The target is a CinA C-terminal domain-containing protein from a Planctomycetaceae bacterium.

Target sequence: MSLSQQAEIVARMLRETNTRVVFAESCTAGLASATLATQPGISEFHCGGVNVYRNATKSAYLDIAPETLKQFGAVSSQVTEAMALSVLEKTPEANIAGAITGFLGPGDEASQDGQYFLSFAQHPGELQKRNLVRVKTWACQCRLQGRIQRQQEVAEQVLVTLANTLSRPRDAD

Starting minibinder sequence: MKRLAEPEIFIFDDLPGFPGKRVEIEIDLAEKDGKLLIIITTRIYEKKTGKAVFESSDTFYININ

Predicted starting complex, target first:
């Protein structure tokens, strides 16, 4: 499945569910957001996002505590979750936020090479209400080698995971 | 974030359809910024190698005043 095909699926599902999405991207550097933006009519559902490639940018734009970055590292479930929560809170019209961090490599430590984390934060039930937030986070591993191939793989997985999140009706819980 | 209780951890080995796998489910209760957090973490390991093959968490931030 290609990025373009996955973006088409997500765009259709956002429209069908009347859902507005915002992104906080690190290693994908805006590729997930940009790929979705290729779809006709997407401006009603695409709230944009931020590219927070460095720790300082994560702190400056998304208020990620420097202590959290030091304790867990930028590529962690904790930082990725905090990015999704922050960008959701900063984007009042959004129903769902997606965040992504990862080591695209090549890196010195084989156990971390290709590791990435996805988070989706959303307001289940009533739209725009802030009394309940659900955040789901995945620890993942790239299947492909090569930095460019991995960046595309990870951006695709962001869109795949978004589609899966949008397809979950309440009765399927 | 402040933990409110010791985590509960459930371990399932070799579930039907998933031989050679260990499934761990961890439930944490915590407080952050006046909200109750219910954190459910699922980890799946390949028993032969000890390698983690899946990890996800599902966190509910609940404002109970």
């Amino acid at each position: 499945m290609s990025l373009s095909q996955q973006a088409e699926i997500v765009a259709r599902m956002l429209r069908e569910t009347n859902t507005r999405v915002v992104f906080a991207e690190s290693c994908t550097a805006g590729l997930a957001s940009a790929t979705l933006a290729t779809q006709p009519g997407i401006s009603e559902f695409h709230c944009g996002g931020v590219n927070v490639y460095r720790n300082a940018t994560k702190s400056a734009y998304l208020d990620i505590a420097p202590e959290t970055l030091k304790q867990f590292g930028a590529v962690s479930s904790q930082v990725t979750e905090a990015m999704a929560l922050s960008v959701l809170e900063k984007t009042p019209e959004a129903n769902i936020a997606g965040a992504i961090t990862g080591f695209l490599g090549p890196g010195d430590e084989a156990s971390q090479d290709g590791q990435y984390f996805l988070s989706f934060a959303q307001h289940p039930g009533e739209l725009q209400k802030r009394n309940l937030v659900r955040v789901k986070t995945w620890a993942c591993q790239c299947r492909l080698q090569g930095r460019i191939q991995r960046q595309q793989e990870v951006a695709e997985q962001v869109l795949v995971t978004l589609a899966n999140t949008l397809s979950r009706p309440r009765d399927a819980d | 974030m402040k933990r409110l209780a010791e985590p509960e951890i459930f371990i399932f080995d070799d579930l039907p359809g998933f031989p050679g796998k260990r499934v761990e489910i961890e439930i944490d209760l915590a407080e952050k910024d006046g909200k109750l957090l219910i954190i459910i973490t699922t980890r799946i390991y390949e028993k032969k190698t000890g390698k983690a093959v899946f990890e996800s968490s599902d966190t509910f931030y609940i404002n109970i005043n």

Every structure and binding effect described here is computed rather than measured.

Trial 1. With Glu24Val and Ser57Thr, would the starting binder hold the target more firmly?

Prediction: No, about as firmly as before. Position 24, in the binder's second strand, has no lasting target contact as either residue. Position 57, in its fourth strand, keeps a backbone hydrogen bond to target Thr137, and threonine preserves serine's small, hydroxyl-bearing character. The starting design remains the current lead, on which each trial builds until another improves on it.

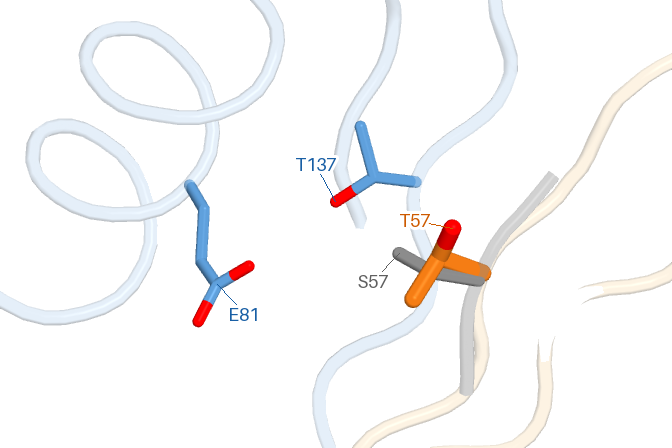
Ser57Thr is shown near target Glu81 and Thr137, with the old side chain gray, the new one orange and target residues blue. Only one of the repeated predictions is pictured each time, with dashes for its possible hydrogen bonds; a bond that most other predictions lack is treated as absent in the text.

Trial 2. Could Val23Thr weaken the interaction with the target?

Prediction: Unlikely; it should strengthen it. The mutation replaces a methyl group with a hydroxyl in the binder's second strand. Neither residue touches the target consistently, so the contacts do not explain the gain. This variant becomes the current lead.

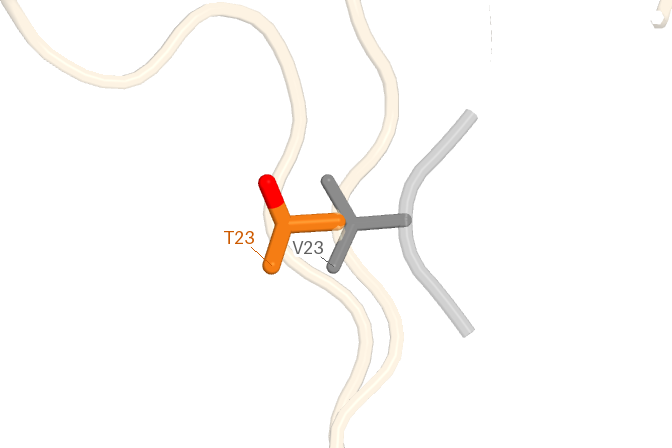
Val23Thr is shown with no target residue close enough to draw.

Trial 3. Does the Ser57Gln variant gain or lose affinity for the target?

Prediction: It loses affinity, and its placement on the target becomes uncertain. Binder Ser57 bonds to target Thr137 through the backbone, which glutamine could also do in principle. Since threonine is tolerated, the longer side chain may fit poorly where the two strands meet. The lead keeps serine.

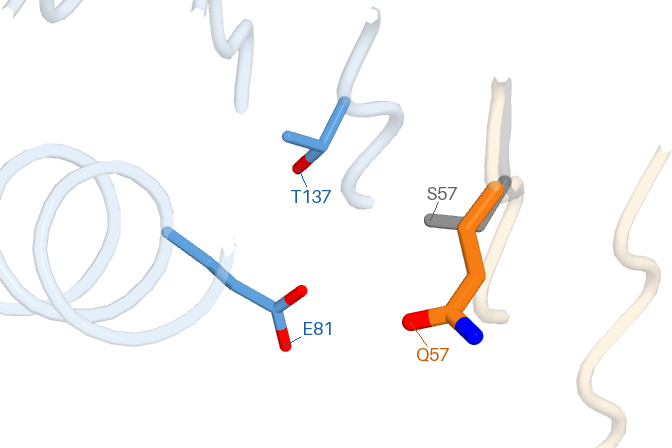
Ser57Gln is shown near target Glu81 and Thr137.

Trial 4. In the model, does Tyr61Ala tighten or loosen the complex?

Prediction: It loosens the complex greatly, leaving no reliable binding arrangement. In the binder's fourth strand, Tyr61 lies against target Leu85, Val133 and Val135, hydrogen-bonds to Glu81 and pairs its backbone with Val133. Alanine is probably too short to cover this hydrophobic patch between a helix and a strand. Tyrosine stays.

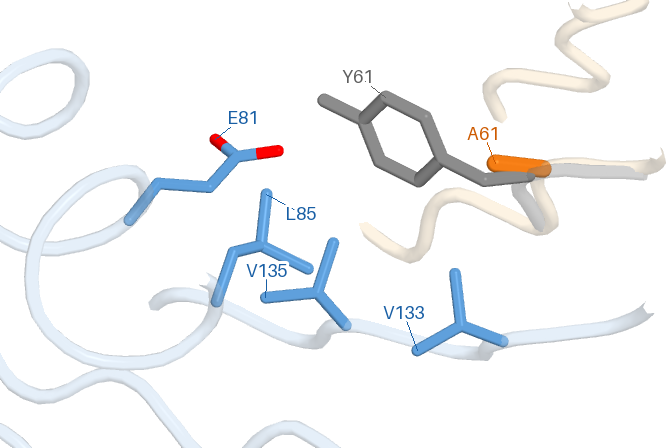
Tyr61Ala is shown with target Glu81, Leu85, Val133 and Val135.

Trial 5. If the binder carried Glu55Val and Ser57Gln, would it grip the target more firmly?

Prediction: No, far less firmly. In the current lead, these fourth-strand residues form backbone hydrogen bonds to target Ala139 and Thr137, respectively, but the variant cannot be placed with confidence. Ser57Gln is already unfavorable alone; valine may add to the damage, though it is not tested separately. Neither is kept.

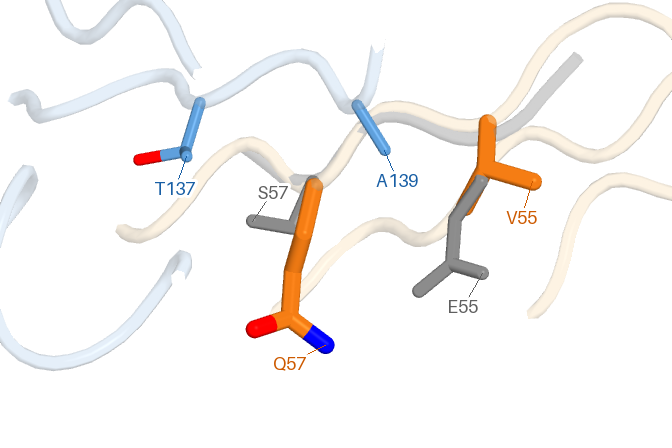
Glu55Val and Ser57Gln are shown with target Thr137 and Ala139.

Trial 6. Could Phe60Leu weaken binding?

Prediction: Unlikely; binding should stay similar. Like phenylalanine, leucine at this fourth-strand position rests against target Leu132 and Arg134, although binder Asp58 loses its packing against Arg134. A nonpolar side chain seems sufficient here, even without a ring. The lead is unchanged.

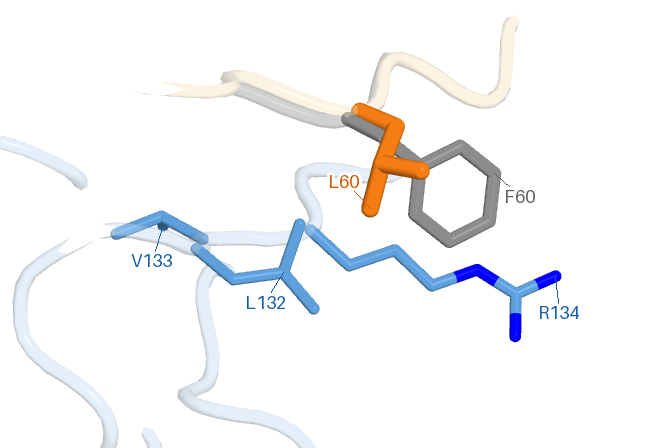
Phe60Leu is shown with target Leu132, Val133 and Arg134.

Trial 7. Does Glu55Ala raise or lower affinity for the target?

Prediction: Neither; affinity is essentially unchanged. Binder Ala55 makes the same backbone hydrogen bond to target Ala139 as glutamate does, suggesting that the acidic side chain contributes little. The mutation is not carried forward.

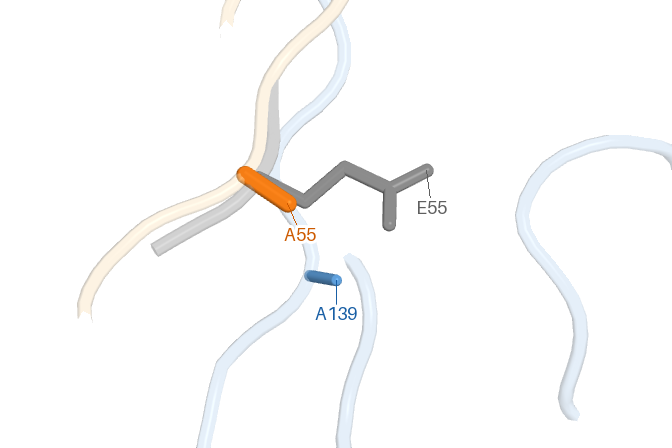
Glu55Ala is shown beside target Ala139.

Trial 8. Do Ser57Gln and Phe60Met together tighten or loosen the modelled complex?

Prediction: They loosen it sharply. The lead's backbone bond to target Thr137 and its packing against Leu132 and Arg134 give way to an uncertain arrangement. Glutamine is a likely contributor, given its effect alone, while the effect of flexible methionine by itself is unknown. Both are dropped.

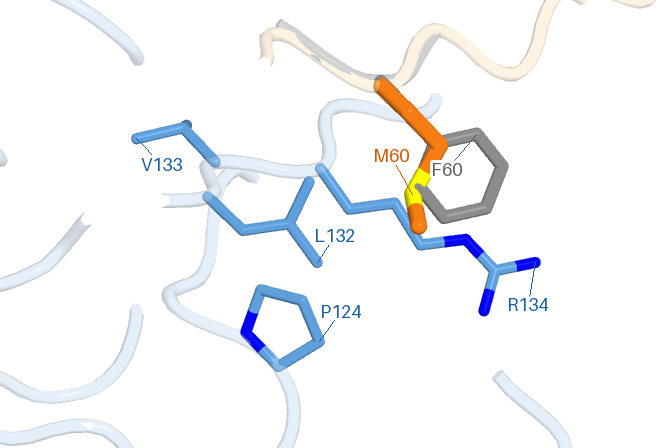
Phe60Met is shown with target Pro124, Leu132, Val133 and Arg134.

Trial 9. Would Ser57Asp and Asp58Glu give the binder a firmer hold?

Prediction: No, a much weaker one, with no dependable position on the target. In the lead, Ser57 pairs with target Thr137, while neighboring Asp58 lies against target Arg134 and Lys136 and forms a salt bridge with Arg134. A negative charge at 57 might be repelled by nearby target Glu81, or the longer acid at 58 might misalign the bridge. The trial cannot separate these possibilities, and the lead stands.

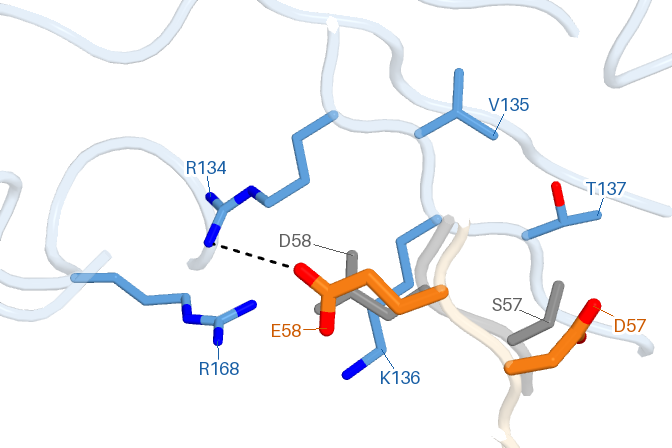
Ser57Asp and Asp58Glu are shown with target Arg134, Val135, Lys136, Thr137 and Arg168.

Trial 10. Could Glu55Asp and Tyr61Glu weaken the interaction?

Prediction: Yes, they likely weaken it severely, and the model no longer settles on a binding geometry. Binder position 55 ordinarily offers only its backbone to target Ala139. Suspicion falls more on binder Glu61, which would put an acid on the target's Leu85 and Val135 patch, close to acidic Glu81, but neither mutation is isolated. Both are discarded.

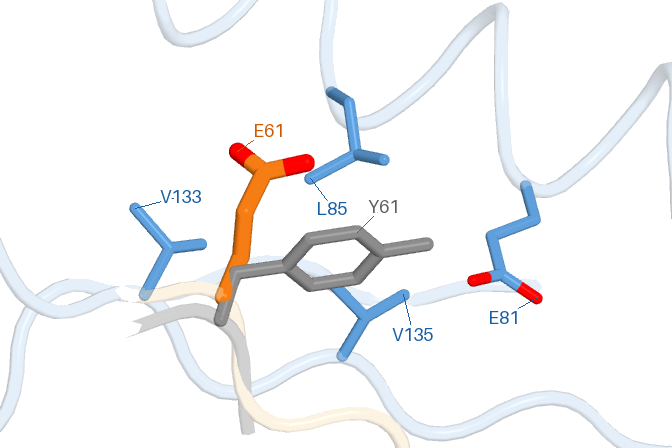
Tyr61Glu is shown with target Glu81, Leu85, Val133 and Val135.

Trial 11. Does the Phe60Tyr variant gain or lose affinity?

Prediction: Neither; affinity stays about level. Tyrosine keeps the ring's contacts with target Leu132 and Arg134 and adds a hydrogen bond to Arg134. That bond may simply replace one with water, for little net benefit. The lead retains phenylalanine.

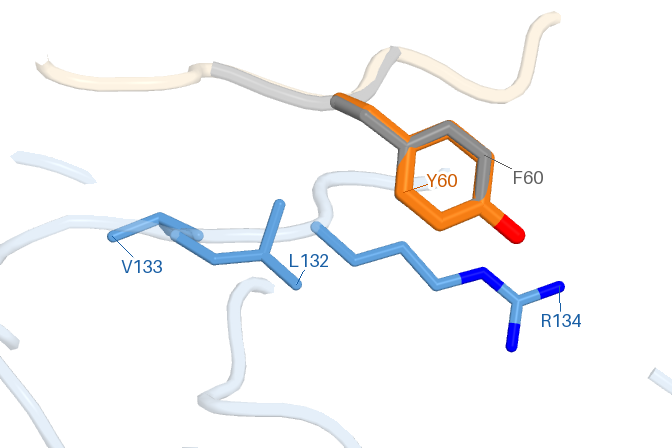
Phe60Tyr is shown with target Leu132, Val133 and Arg134.

Trial 12. In the model, do Tyr61Arg and Ile62Leu make the complex tighter or looser?

Prediction: Neither; it holds about as well. Binder Arg61 keeps the packing against target Leu85 and Val133 and the backbone bond to Val133, but gives up tyrosine's contacts with Glu81 and Val135. Binder Leu62 touches target Asn131 as well as Leu132, and binder Thr59 now packs against target Val135. Arginine's long hydrocarbon stem may partly stand in for the ring, perhaps helped by these neighbors. The pair is not adopted.

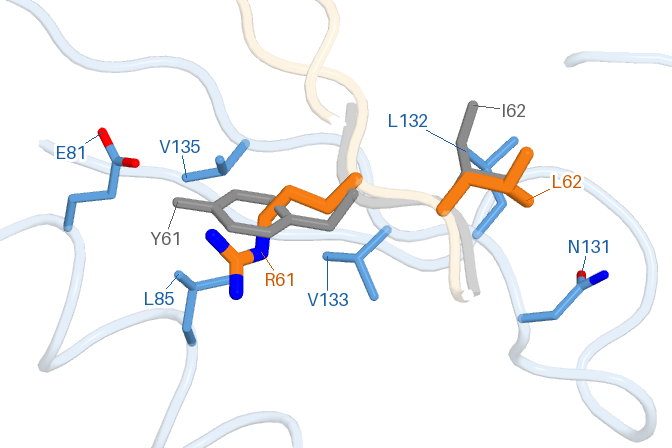
Tyr61Arg and Ile62Leu are shown with target Glu81, Leu85, Asn131, Leu132, Val133 and Val135.

Trial 13. With Phe54Leu, would the binder hold on more firmly?

Prediction: No, about as firmly as before. Phe54, in the binder's fourth strand, lies against target Trp138, whereas the smaller leucine only grazes it. This ring-to-ring contact therefore seems to add little. Phenylalanine stays.

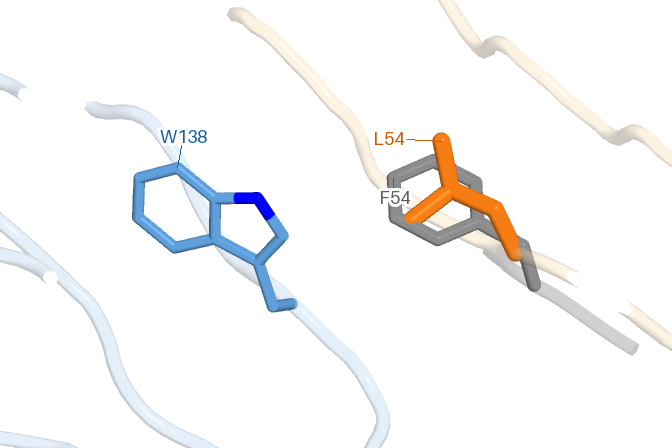
Phe54Leu is shown beside target Trp138.

Trial 14. Could Glu8Ile and Gly17Glu weaken the interaction with the target?

Prediction: Unlikely; they should strengthen it. Position 8 is in the binder's first strand and position 17 in a loop, and neither has a persistent target contact before or after. Isoleucine generally suits strands and could steady the fold, but the contacts offer no explanation and neither mutation can be credited alone. Both join the current lead.

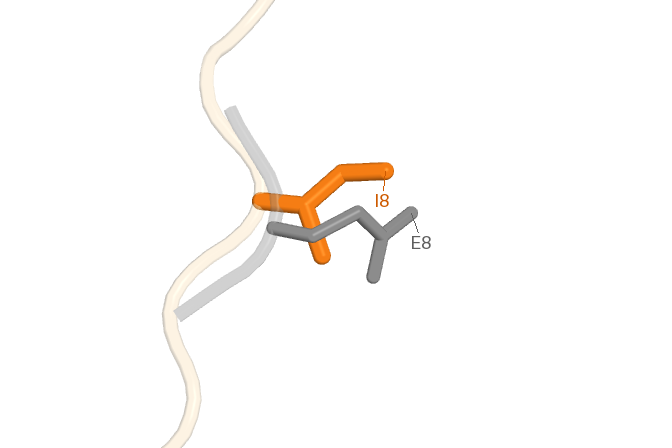
Glu8Ile is shown with no target residue within drawing range.

Trial 15. Does a variant with Ser57Glu and Asp58Glu gain or lose affinity?

Prediction: It loses a great deal, and where it sits becomes unclear. At stake again are the backbone bond to target Thr137 and the salt bridge to target Arg134. Glutamate at 57 combines glutamine's length with aspartate's charge, either of which may be unwelcome. However, Asp58Glu accompanies both acids tried at 57 and could be responsible too. The lead is unchanged.

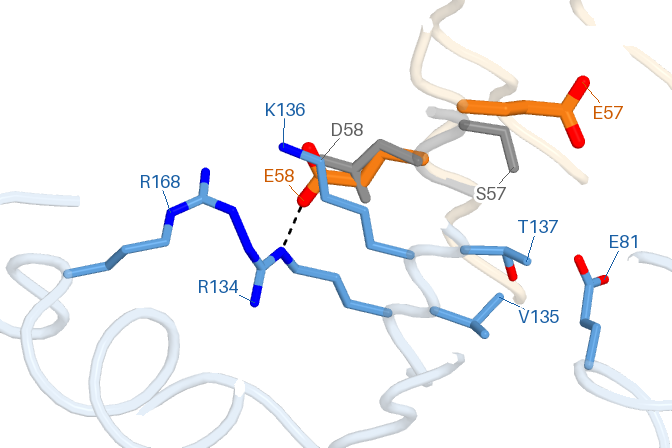
Ser57Glu and Asp58Glu are shown with target Glu81, Arg134, Val135, Lys136, Thr137 and Arg168.

Trial 16. Does Val53Ile tighten or loosen the computed complex?

Prediction: Neither; it is much the same. Position 53 belongs to the binder's fourth strand but makes no regular contact with the target as either residue, so the extra carbon probably has little to act on. Valine is retained.

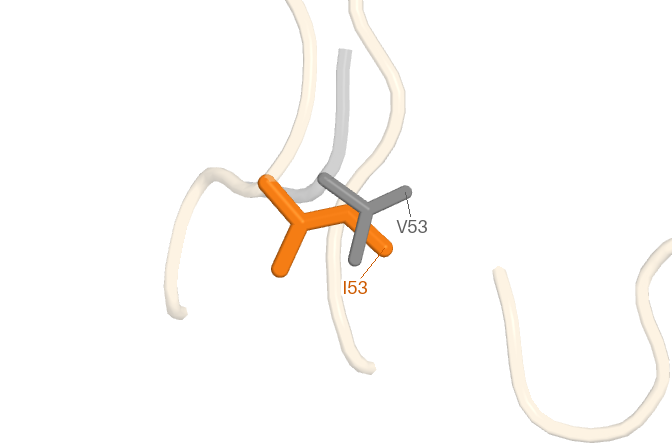
Val53Ile is shown with no target residue near enough to include.

Trial 17. Would the binder grip more firmly with Phe54Glu and Tyr61Glu?

Prediction: No, far less firmly, and no convincing docked structure emerges. Acids replace both the ring that meets target Trp138 and the ring that covers target Leu85, Val133 and Val135. Charged groups are costly to bury against nonpolar surfaces, and both variants containing Tyr61Glu fare badly, though the share due to Phe54Glu is unknown. Neither is kept.

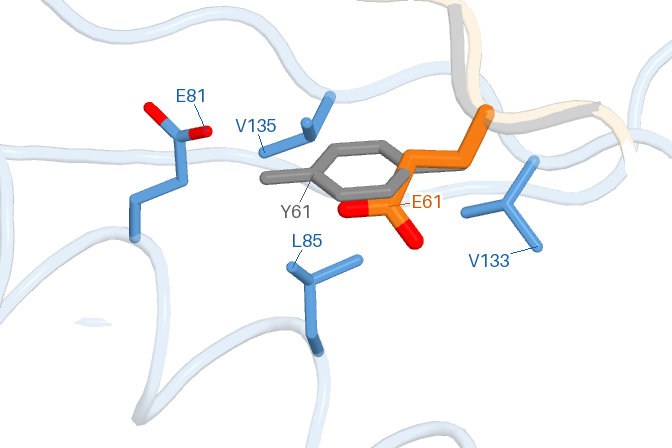
Tyr61Glu is shown alongside target Glu81, Leu85, Val133 and Val135.

Trial 18. Could Thr49Asp weaken binding?

Prediction: Unlikely; it should strengthen it greatly. This binder loop position has no stable target contact as either residue, yet the interface shifts. Binder Lys32 gains a salt bridge to target Glu89, and binder Phe54 leaves target Trp138 for Ser77 and Phe117. Binder Asp58 and Phe60 lose their packing against target Arg134 and Leu132, respectively. Aspartate often suits turns and may act indirectly by changing how the binder sits. This variant becomes the current lead.

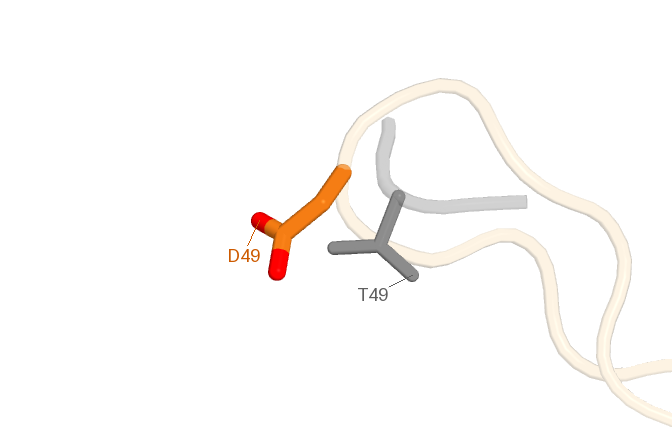
Thr49Asp is shown with the old binder laid onto the new pose and no target residue close enough to draw.

Trial 19. Do Ala5Gly and Ile9Lys raise or lower affinity?

Prediction: Neither; affinity is about the same. Position 5, in a binder loop, and position 9, in its first strand, stay out of steady contact with the target. Elsewhere, binder Phe60 regains target Leu132 and binder Asn63 gains a backbone bond to target Asn131, while binder Tyr61 stops packing against target Val133. These shifts may offset one another, and the lead stands.

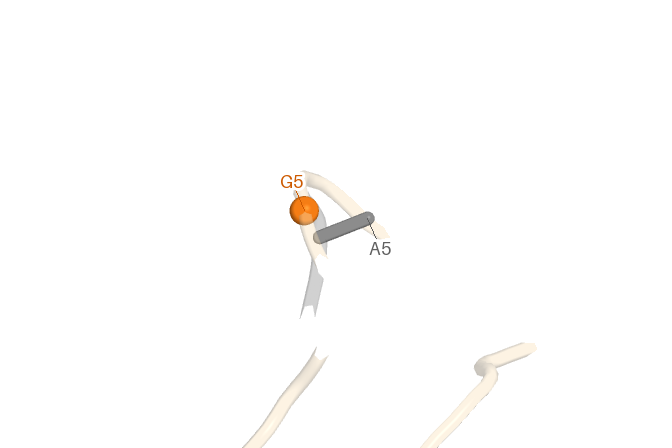
Ala5Gly is shown with no target residue in drawing range.

The best design overall comes from trial 18 and carries Glu8Ile, Gly17Glu, Val23Thr and Thr49Asp. It is predicted to bind far better than the starting design, with a confidently modelled interface.

Final sequence: MKRLAEPIIFIFDDLPEFPGKRTEIEIDLAEKDGKLLIIITTRIYEKKDGKAVFESSDTFYININ

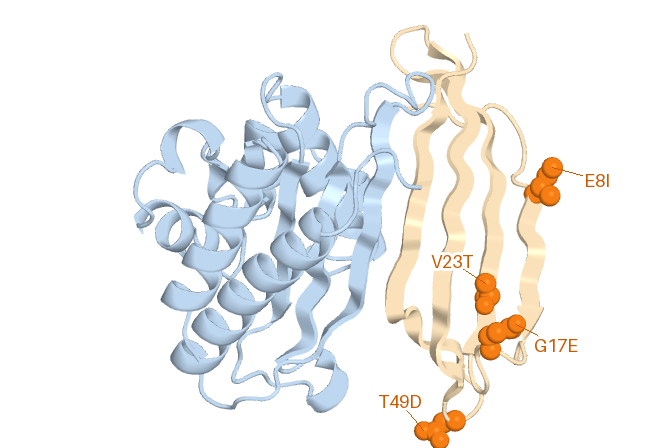
The final complex is shown with the target pale blue, the binder pale orange and side chains that differ from the start as orange spheres.

Against this target, the predictions favor a binder strand that pairs backbone to backbone with the target's strand. In the final model, binder positions 55, 57, 59, 61 and 63 bond in this way along the target from Ala139 back to Arg130. Position 55 accepts alanine as well as glutamate, whereas 57 appears to need a small, neutral residue such as serine or threonine.

Among side chains, the predictions favor a large residue at binder position 61 to cover target Leu85, Val133 and Val135: tyrosine, or possibly arginine, which is tried only alongside Leu62. Position 60 accepts phenylalanine, tyrosine or leucine against target Arg134. Binder Phe54 ends up against target Ser77, Phe117, Thr137 and Ala139, a setting in which no substitute is tested. Binder Asp58 and Lys32 supply complementary charges for target Arg134 and Glu89.

The predictions argue against glutamine at binder position 57 and alanine at 61. With less certainty, because they are only tried in combinations, they also disfavor glutamate at 61 and an acid at 57 paired with glutamate at 58. Every retained mutation lies outside the steady contacts, so the predictions favor preserving the binding strand while varying the strands and loops that support it.